Side-chain replacements in a nanobody against antibiotic biosynthesis monooxygenase

The surface this nanobody (VHH) covers on its target, an antibiotic biosynthesis monooxygenase from Actinomycetota, consists of a helical stretch rich in hydrophobic side chains, a strand carrying two arginines, and a charged loop near the N-terminus. The target sequence may represent one domain of the protein. All structures and binding effects described here are computational predictions, and none is an experimental measurement.

Target sequence: MTVVLAVTWVAREGEGDAVAALLRQLMPLSRAEPGCLQYDAHRDPEEPNTFFLFERYADDDALDAHSGSDYFRELVLGQALPLLASRQRTTLTPLT

Starting nanobody sequence: EVQLVESGGGLVQAGGSLRLSCVASGIILRTRIVAWYRQPPGNERDWVATISGDTLFYADSVKGRFTVSRDNAKNTLYLQMNSLEPEDTATYYCWDFNDDIWGQGTLVTVSS

Predicted structure:
Amino acid sequence: MTVVLAVTWVAREGEGDAVAALLRQLMPLSRAEPGCLQYDAHRDPEEPNTFFLFERYADDDALDAHSGSDYFRELVLGQALPLLASRQRTTLTPLT
Amino acid sequence: EVQLVESGGGLVQAGGSLRLSCVASGIILRTRIVAWYRQPPGNERDWVATISGDTLFYADSVKGRFTVSRDNAKNTLYLQMNSLEPEDTATYYCWDFNDDIWGQGTLVTVSS
Repeated sequence: MTVVLAVTWVAREGEGDAVAALLRQLMPLSRAEPGCLQYDAHRDPEEPNTFFLFERYADDDALDAHSGSDYFRELVLGQALPLLASRQRTTLTPLT
Repeated sequence: EVQLVESGGGLVQAGGSLRLSCVASGIILRTRIVAWYRQPPGNERDWVATISGDTLFYADSVKGRFTVSRDNAKNTLYLQMNSLEPEDTATYYCWDFNDDIWGQGTLVTVSS
């Protein structure tokens, strides 16, 4: 069953550009995973510390592979989390 | 229902120690990416530490003073805080990254 995620990241004051740089690294790495069907990051032009990520994975195992990767551990856990004021994730069902 | 409940906060003198607990229900912590955050009075939340499997990350400001551990039998995450400074005064939260779940927090006050 395809896993569809809508994720909002809000950077701490002054950290918006650093978070953007991390997301630019994460997109090609995530998209290279066989089970990652879509990984698109967006920056809100009116709220430059706010980012929206749309992610799709082939199944739960594909999502686990993403969150268990070395680059996820280094970039998301080691670098992004310290820069974020908040993160919210919503699991979605496609309308078909 | 998934819940994270922090405890162990209180008033402590500078140089002292406290151990915070985060008890989880509805999830199994050892399978999760879990973090400690703190919110100083009047400020944004600051990241403190993360545990993922056996991998630990610490903020530079707490390295060598704080230690995260997990008791799988009790489904509990601990934050051991040593050599506390007034700057460590904050409400401390545990957070489940996987499901985006926060505890209610526990207040730590470090007096000089």

Residues are numbered sequentially along each chain, without an antibody numbering scheme. At the start, CDR1 and CDR2 lie against the target's helical residues R73, L77 and G78. CDR3 reaches from target F72, V76 and L81 to the strand R87, Q88 and R89. The framework also takes part: binder Y37 and W47 meet target L81, with W47 extending to P82, while binder R45 and D46 hold target R12 through a backbone hydrogen bond and a salt bridge. Each variant is made from, and compared with, the best design so far, called the template.

1. The replacement I33L changes a CDR1 residue that rests against target L77. The variant is far inferior by the score. The model cannot place the nanobody reliably, so no contacts can be assigned to the leucine. Leucine has the same size as isoleucine but branches one carbon farther from the backbone, which suggests that this position is sensitive to shape. The template keeps I33.

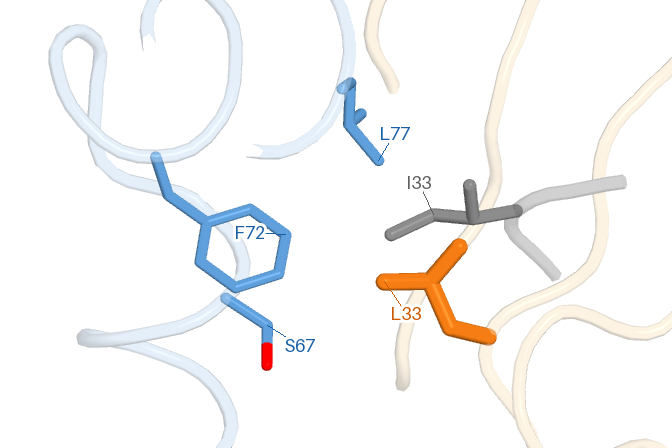
The I33L site with target S67, F72 and L77; in all close-ups the old side chain is gray, the new one orange and target residues blue. Only one of the repeated predictions is pictured each time, with dashes for its possible hydrogen bonds; some don't hold up in repeat predictions, and the text doesn't count them.

2. F57S replaces a CDR2 phenylalanine that lies across target R73, L77 and G78. Predicted affinity falls, and the replacement is dropped. Serine keeps no consistent contact with the target, and nearby binder T55 loses its packing against R73. A glycine leaves a helix surface open for a flat ring to approach, and serine is probably too short to cover that surface.

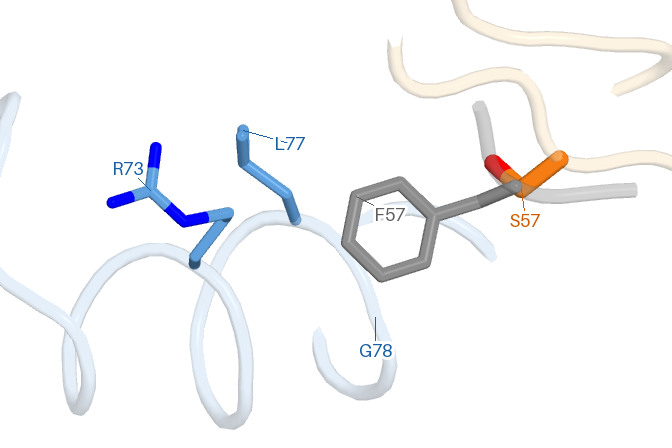
Binder replacement F57S beside target R73, L77 and G78.

3. F97I alters a CDR3 residue whose ring contacts target F72, V76, L81 and R87, and whose backbone hydrogen bonds to R87. The modelled interaction gets weaker, so F97 stays. The position of the variant on the target is uncertain. Isoleucine remains hydrophobic, but it is shorter and not flat, and it may be unable to span the helix and strand as the ring does.

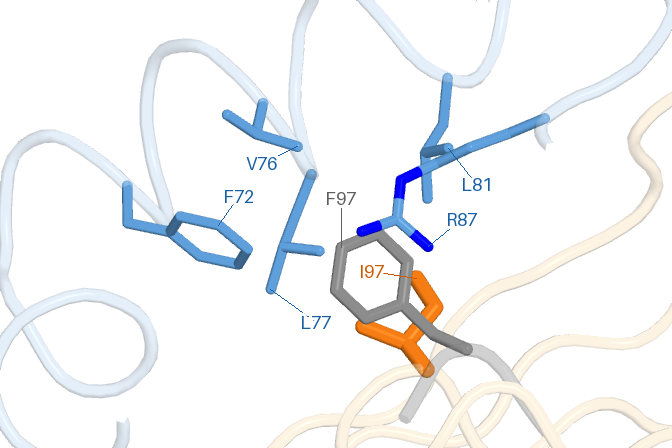
F97I in the binder, shown with target F72, V76, L77, L81 and R87.

4. F97D puts aspartate in place of the same ring, among target F72, V76, L81 and R87. This is predicted to be severely damaging and is not kept. No dependable arrangement of the complex emerges. Although a carboxylate could in principle pair with R87, the other three neighbours are nonpolar. Losing the ring and moving a charge away from water would both be costly there.

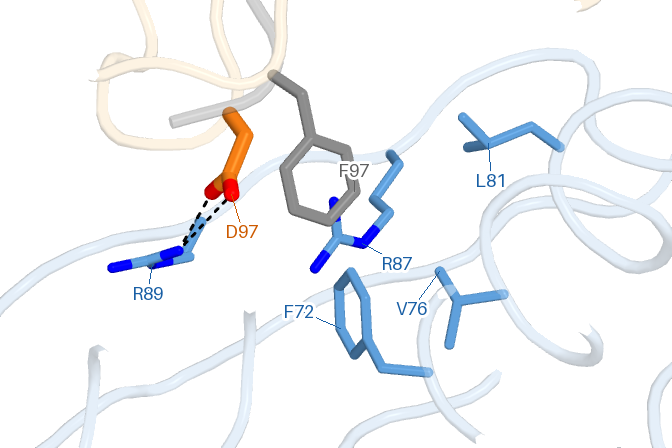
The F97D replacement and target residues F72, V76, L81, R87 and R89.

5. This variant combines F57S with D99I. Binder F57 covers target R73, L77 and G78, whereas D99, in CDR3, only grazes R89. Predicted affinity falls sharply, and the template stands. The docking is too uncertain to describe. The loss exceeds that of F57S alone, so removing an acid near R89 may add a penalty, although D99I is not examined separately.

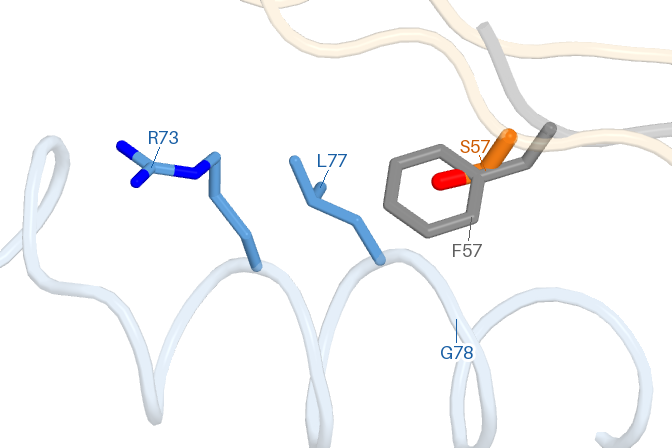
F57S, one of the two replacements in this variant, with target R73, L77 and G78.

6. S52P and D100Q are introduced together. S52, in CDR2, has only marginal contact with target R73 and L77. D100, in CDR3, leans on Q88 and hydrogen bonds to the backbone of R89. The modelled interaction gets much weaker, and neither replacement is retained. The model settles on no clear binding geometry. Proline may distort CDR2, and the longer glutamine may fit poorly against the strand, but their effects cannot be separated.

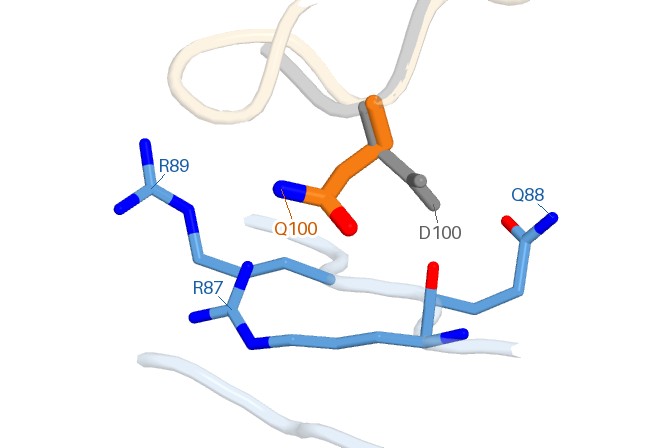
D100Q from this pair, next to target R87, Q88 and R89.

7. S52K lengthens the serine that sits just at the edge of target R73 and L77. The replacement is predicted to be tolerated, with essentially no change, and the template keeps serine. The lysine lies along L77 and hydrogen bonds to the backbone of target S67. These added contacts may be offset by the cost of immobilising a flexible, positive side chain near R73.

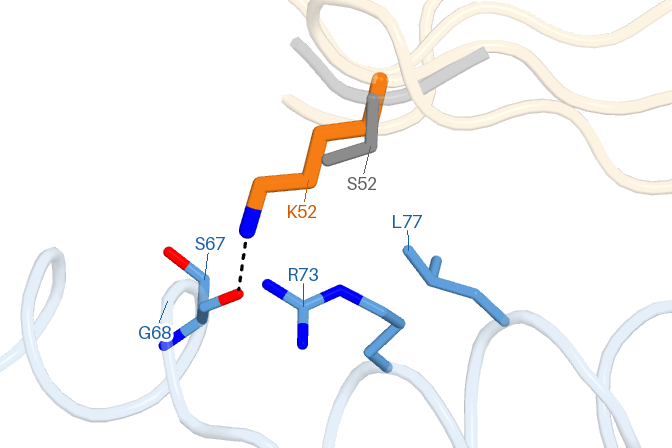
Binder S52K among target S67, G68, R73 and L77.

8. F57N exchanges the ring over target R73, L77 and G78 for a small amide. The variant is inferior by the score, and F57 remains. Asparagine only brushes L77 and G78 and no longer packs against R73. Together with the serine result, this suggests that the position needs a broad packing surface that small polar side chains cannot supply.

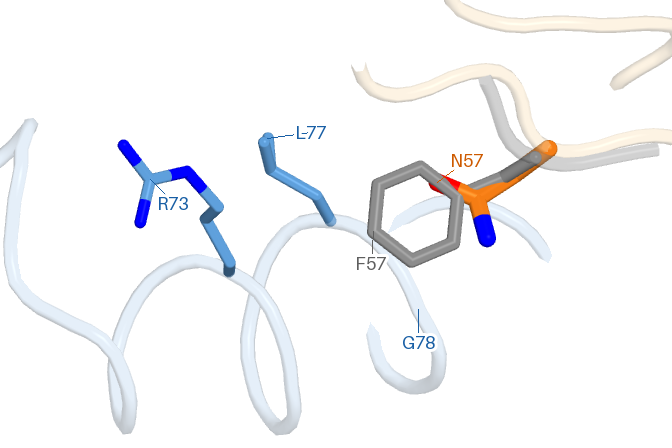
F57N, drawn with target R73, L77 and G78.

9. I33F is paired with N98K. Binder I33 contacts target L77, and N98, in CDR3, hydrogen bonds to R89 through its backbone. The pair is predicted to be strongly damaging and is set aside. The modelled complex is too unreliable to yield new contacts. Phenylalanine could crowd the helical face, and lysine brings a positive charge close to R89. Either or both could account for the loss.

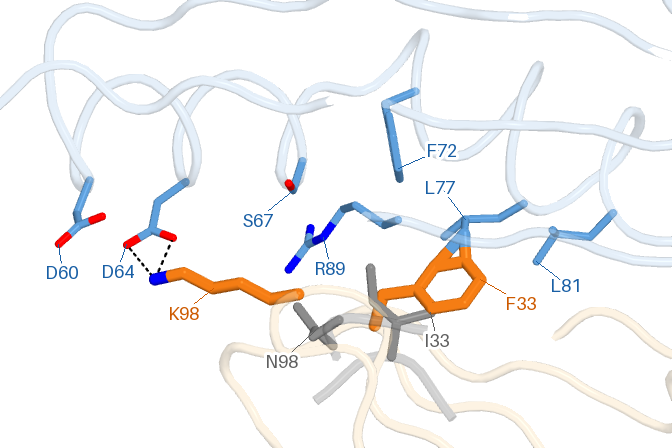
The I33F and N98K sites, with target residues including S67, F72, L77, L81 and R89.

10. F97Y adds a hydroxyl to the ring that sits among target F72, V76, L81 and R87. Predicted affinity rises, and this variant becomes the template. Tyrosine keeps the same packing partners and the backbone hydrogen bond to R87. Preserving the ring probably explains why it fits where isoleucine and aspartate do poorly, but the unchanged contacts do not explain its advantage over phenylalanine.

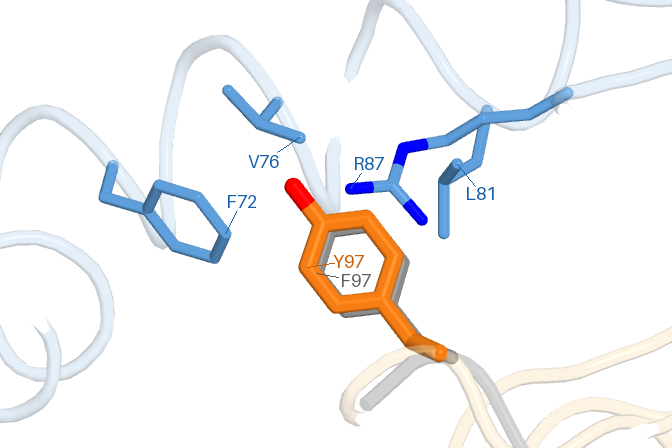
F97Y with the surrounding target residues F72, V76, L81 and R87.

11. I33L is now made on the Y97 template, in which I33 touches target F72 as well as L77. The modelled interaction gets far weaker, and leucine is again discarded. As in variant 1, the nanobody has no well-defined placement. The same result in two backgrounds supports the idea that leucine's shape suits this site poorly.

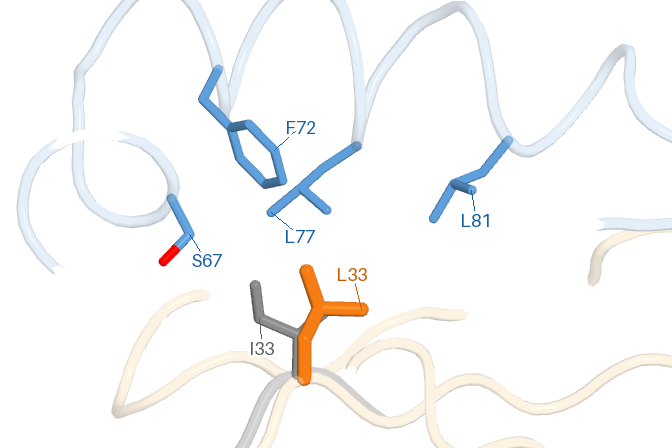
I33L in the Y97 background, near target S67, F72, L77 and L81.

12. Y97G removes the side chain that contacts target F72, V76, L81 and R87, at a position whose backbone also bonds to R87. The variant is markedly inferior by the score, so Y97 stays. Glycine retains only a faint contact with R87. Elsewhere, binder Y37 loses its hydrogen bond to the L81 backbone, F57 loses contact with R73, and the salt bridge that D99 makes with R89 in this template disappears. The ring appears to anchor the wider interface, and glycine's flexibility may also loosen CDR3.

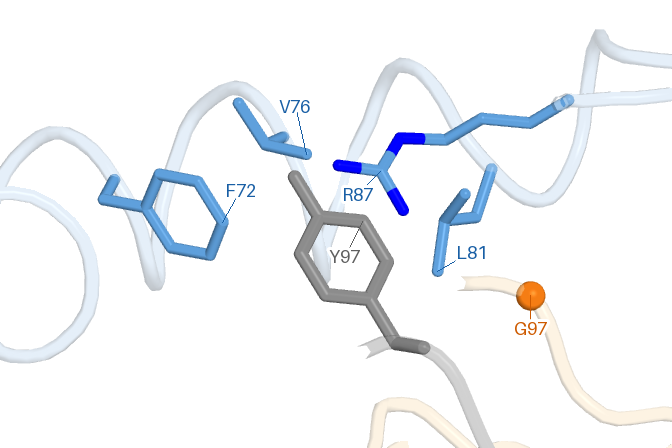
Y97G, shown against target F72, V76, L81 and R87.

13. I33N places a polar amide where isoleucine meets target F72 and L77. The replacement is predicted to be advantageous and is carried forward. Asparagine still packs against L77 and adds a hydrogen bond to the backbone of target S67. The interface also shifts. Binder T50 gains contact with L77, and S52 hydrogen bonds to R73 through both backbone and side chain. In exchange, Y37 and W47 lose their interactions with L81, and T55 leaves R73. Asparagine branches at the same carbon as leucine, so its success probably comes from being more compact and able to satisfy a backbone polar group.

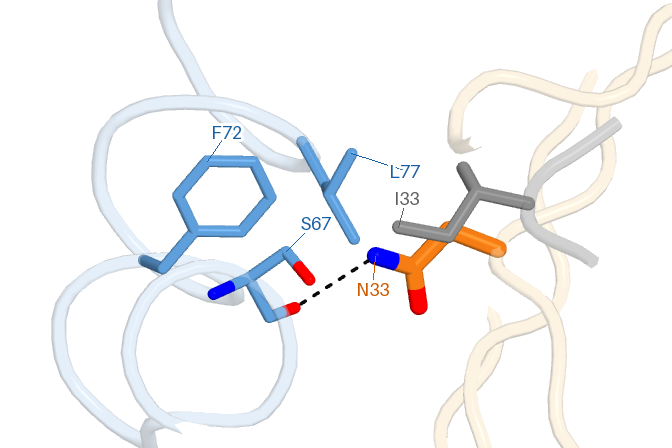
Binder I33N alongside target S67, F72 and L77.

14. N98H and D100T change CDR3 together. N98 makes a backbone hydrogen bond to target R89, while D100 now only skims R87, Q88 and R89. The variant is superior by the score, and both replacements enter the template. Histidine keeps the backbone bond and adds packing against R89, and threonine lies against all three strand residues. Closer coverage of the strand is the likely benefit, but this comparison alone cannot credit either replacement.

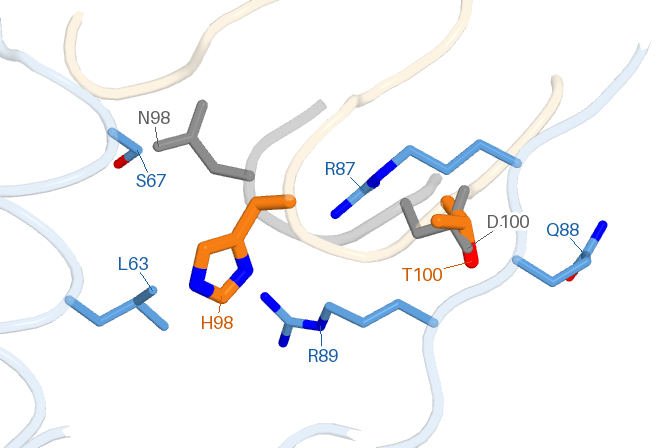
N98H and D100T with target L63, S67, R87, Q88 and R89.

15. T100D restores aspartate in place of the threonine lying along target R87, Q88 and R89, and leaves H98 in place. Predicted affinity falls steeply, so T100 is retained. Aspartate makes only slight contact with the two arginines, and binder Y97 loses both its packing against L81 and its backbone bond to R87. This isolates threonine as important in the H98 background, without showing that H98 helps on its own. A compact, β-branched residue probably seats CDR3 against the strand better than an acid does, despite the positive charges nearby.

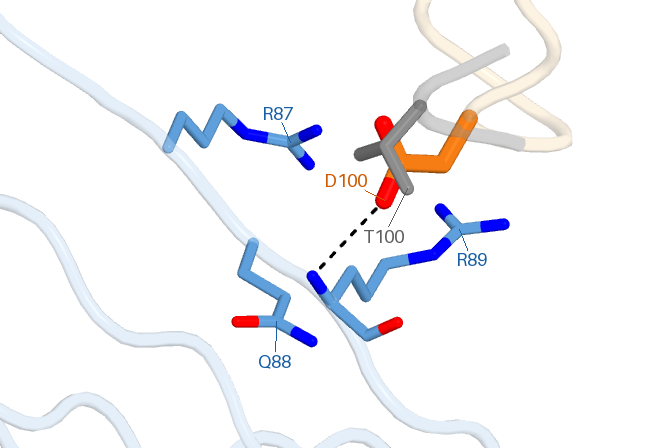
T100D facing target R87, Q88 and R89.

16. S52Q and G53D alter adjacent CDR2 positions. S52 packs against target R73 and hydrogen bonds to it, and G53 makes only glancing contact with the same arginine. The pair is predicted to be highly damaging, and the template is unchanged. No trustworthy binding arrangement is obtained. Glutamine may disrupt the serine's bonding, or the loop may need glycine's backbone freedom. Lysine at position 52 is tolerated in the starting design, so size alone is a doubtful explanation.

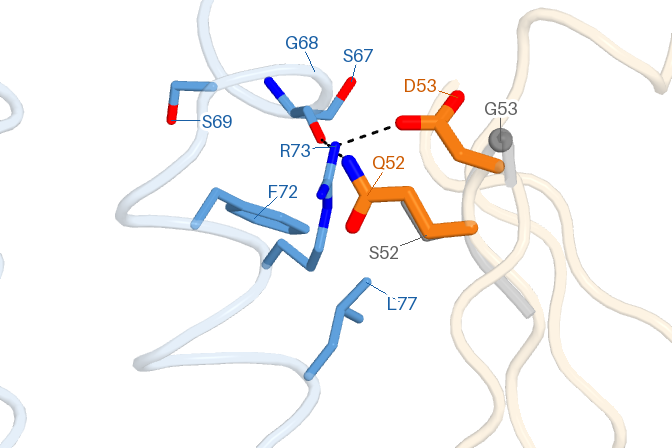
S52Q and G53D near target S67, G68, S69, F72, R73 and L77.

The best design overall is variant 14, which carries I33N, F97Y, N98H and D100T. It is far superior to the starting nanobody by the score, and its interface is modelled with confidence.

Final nanobody sequence: EVQLVESGGGLVQAGGSLRLSCVASGIILRTRNVAWYRQPPGNERDWVATISGDTLFYADSVKGRFTVSRDNAKNTLYLQMNSLEPEDTATYYCWDYHDTIWGQGTLVTVSS

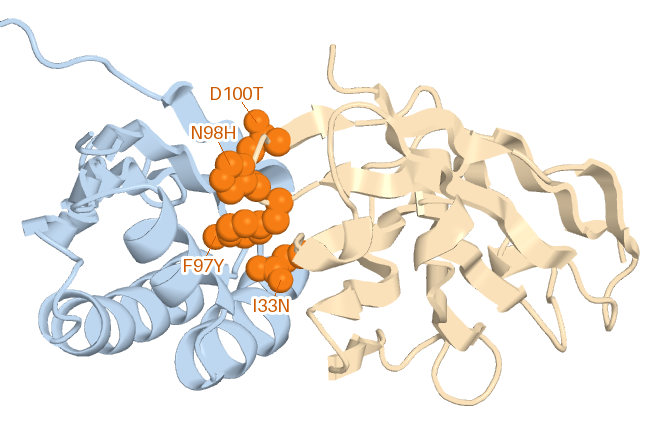
The whole final complex, with the target in pale blue, the binder in pale orange and side chains that differ from the start as orange spheres.

For this target, the predictions favor an aromatic anchor at binder position 97, with tyrosine the best of those tried. In the final model it contacts target F72, V76, L77, L81 and R87 and hydrogen bonds to R87, while binder W95 also covers L81 and R87. On the helical face, they favor a broad ring at position 57 over target R73, L77 and G78, and a compact amide at position 33 that reaches the S67 backbone. Binder T50 and S52 add contacts with L77 and R73, respectively.

Along the strand, the predictions favor threonine at position 100, accompanied by binder H98 against target R89 and a salt bridge from D99 to that arginine. The framework holds target R12 through E44, R45 and D46, and P82 through W47, although no variant tests these positions.

The replacements to avoid are isoleucine, aspartate or glycine at 97, small polar residues at 57, leucine at 33, and aspartate at 100 alongside H98. I33F, S52P, S52Q, G53D, N98K, D99I and D100Q appear only in unfavorable pairs, so their individual effects remain uncertain. Across the site, the predictions favor side chains that fit closely against the helix and strand, and a neighbouring arginine is not by itself a reason to choose an acid.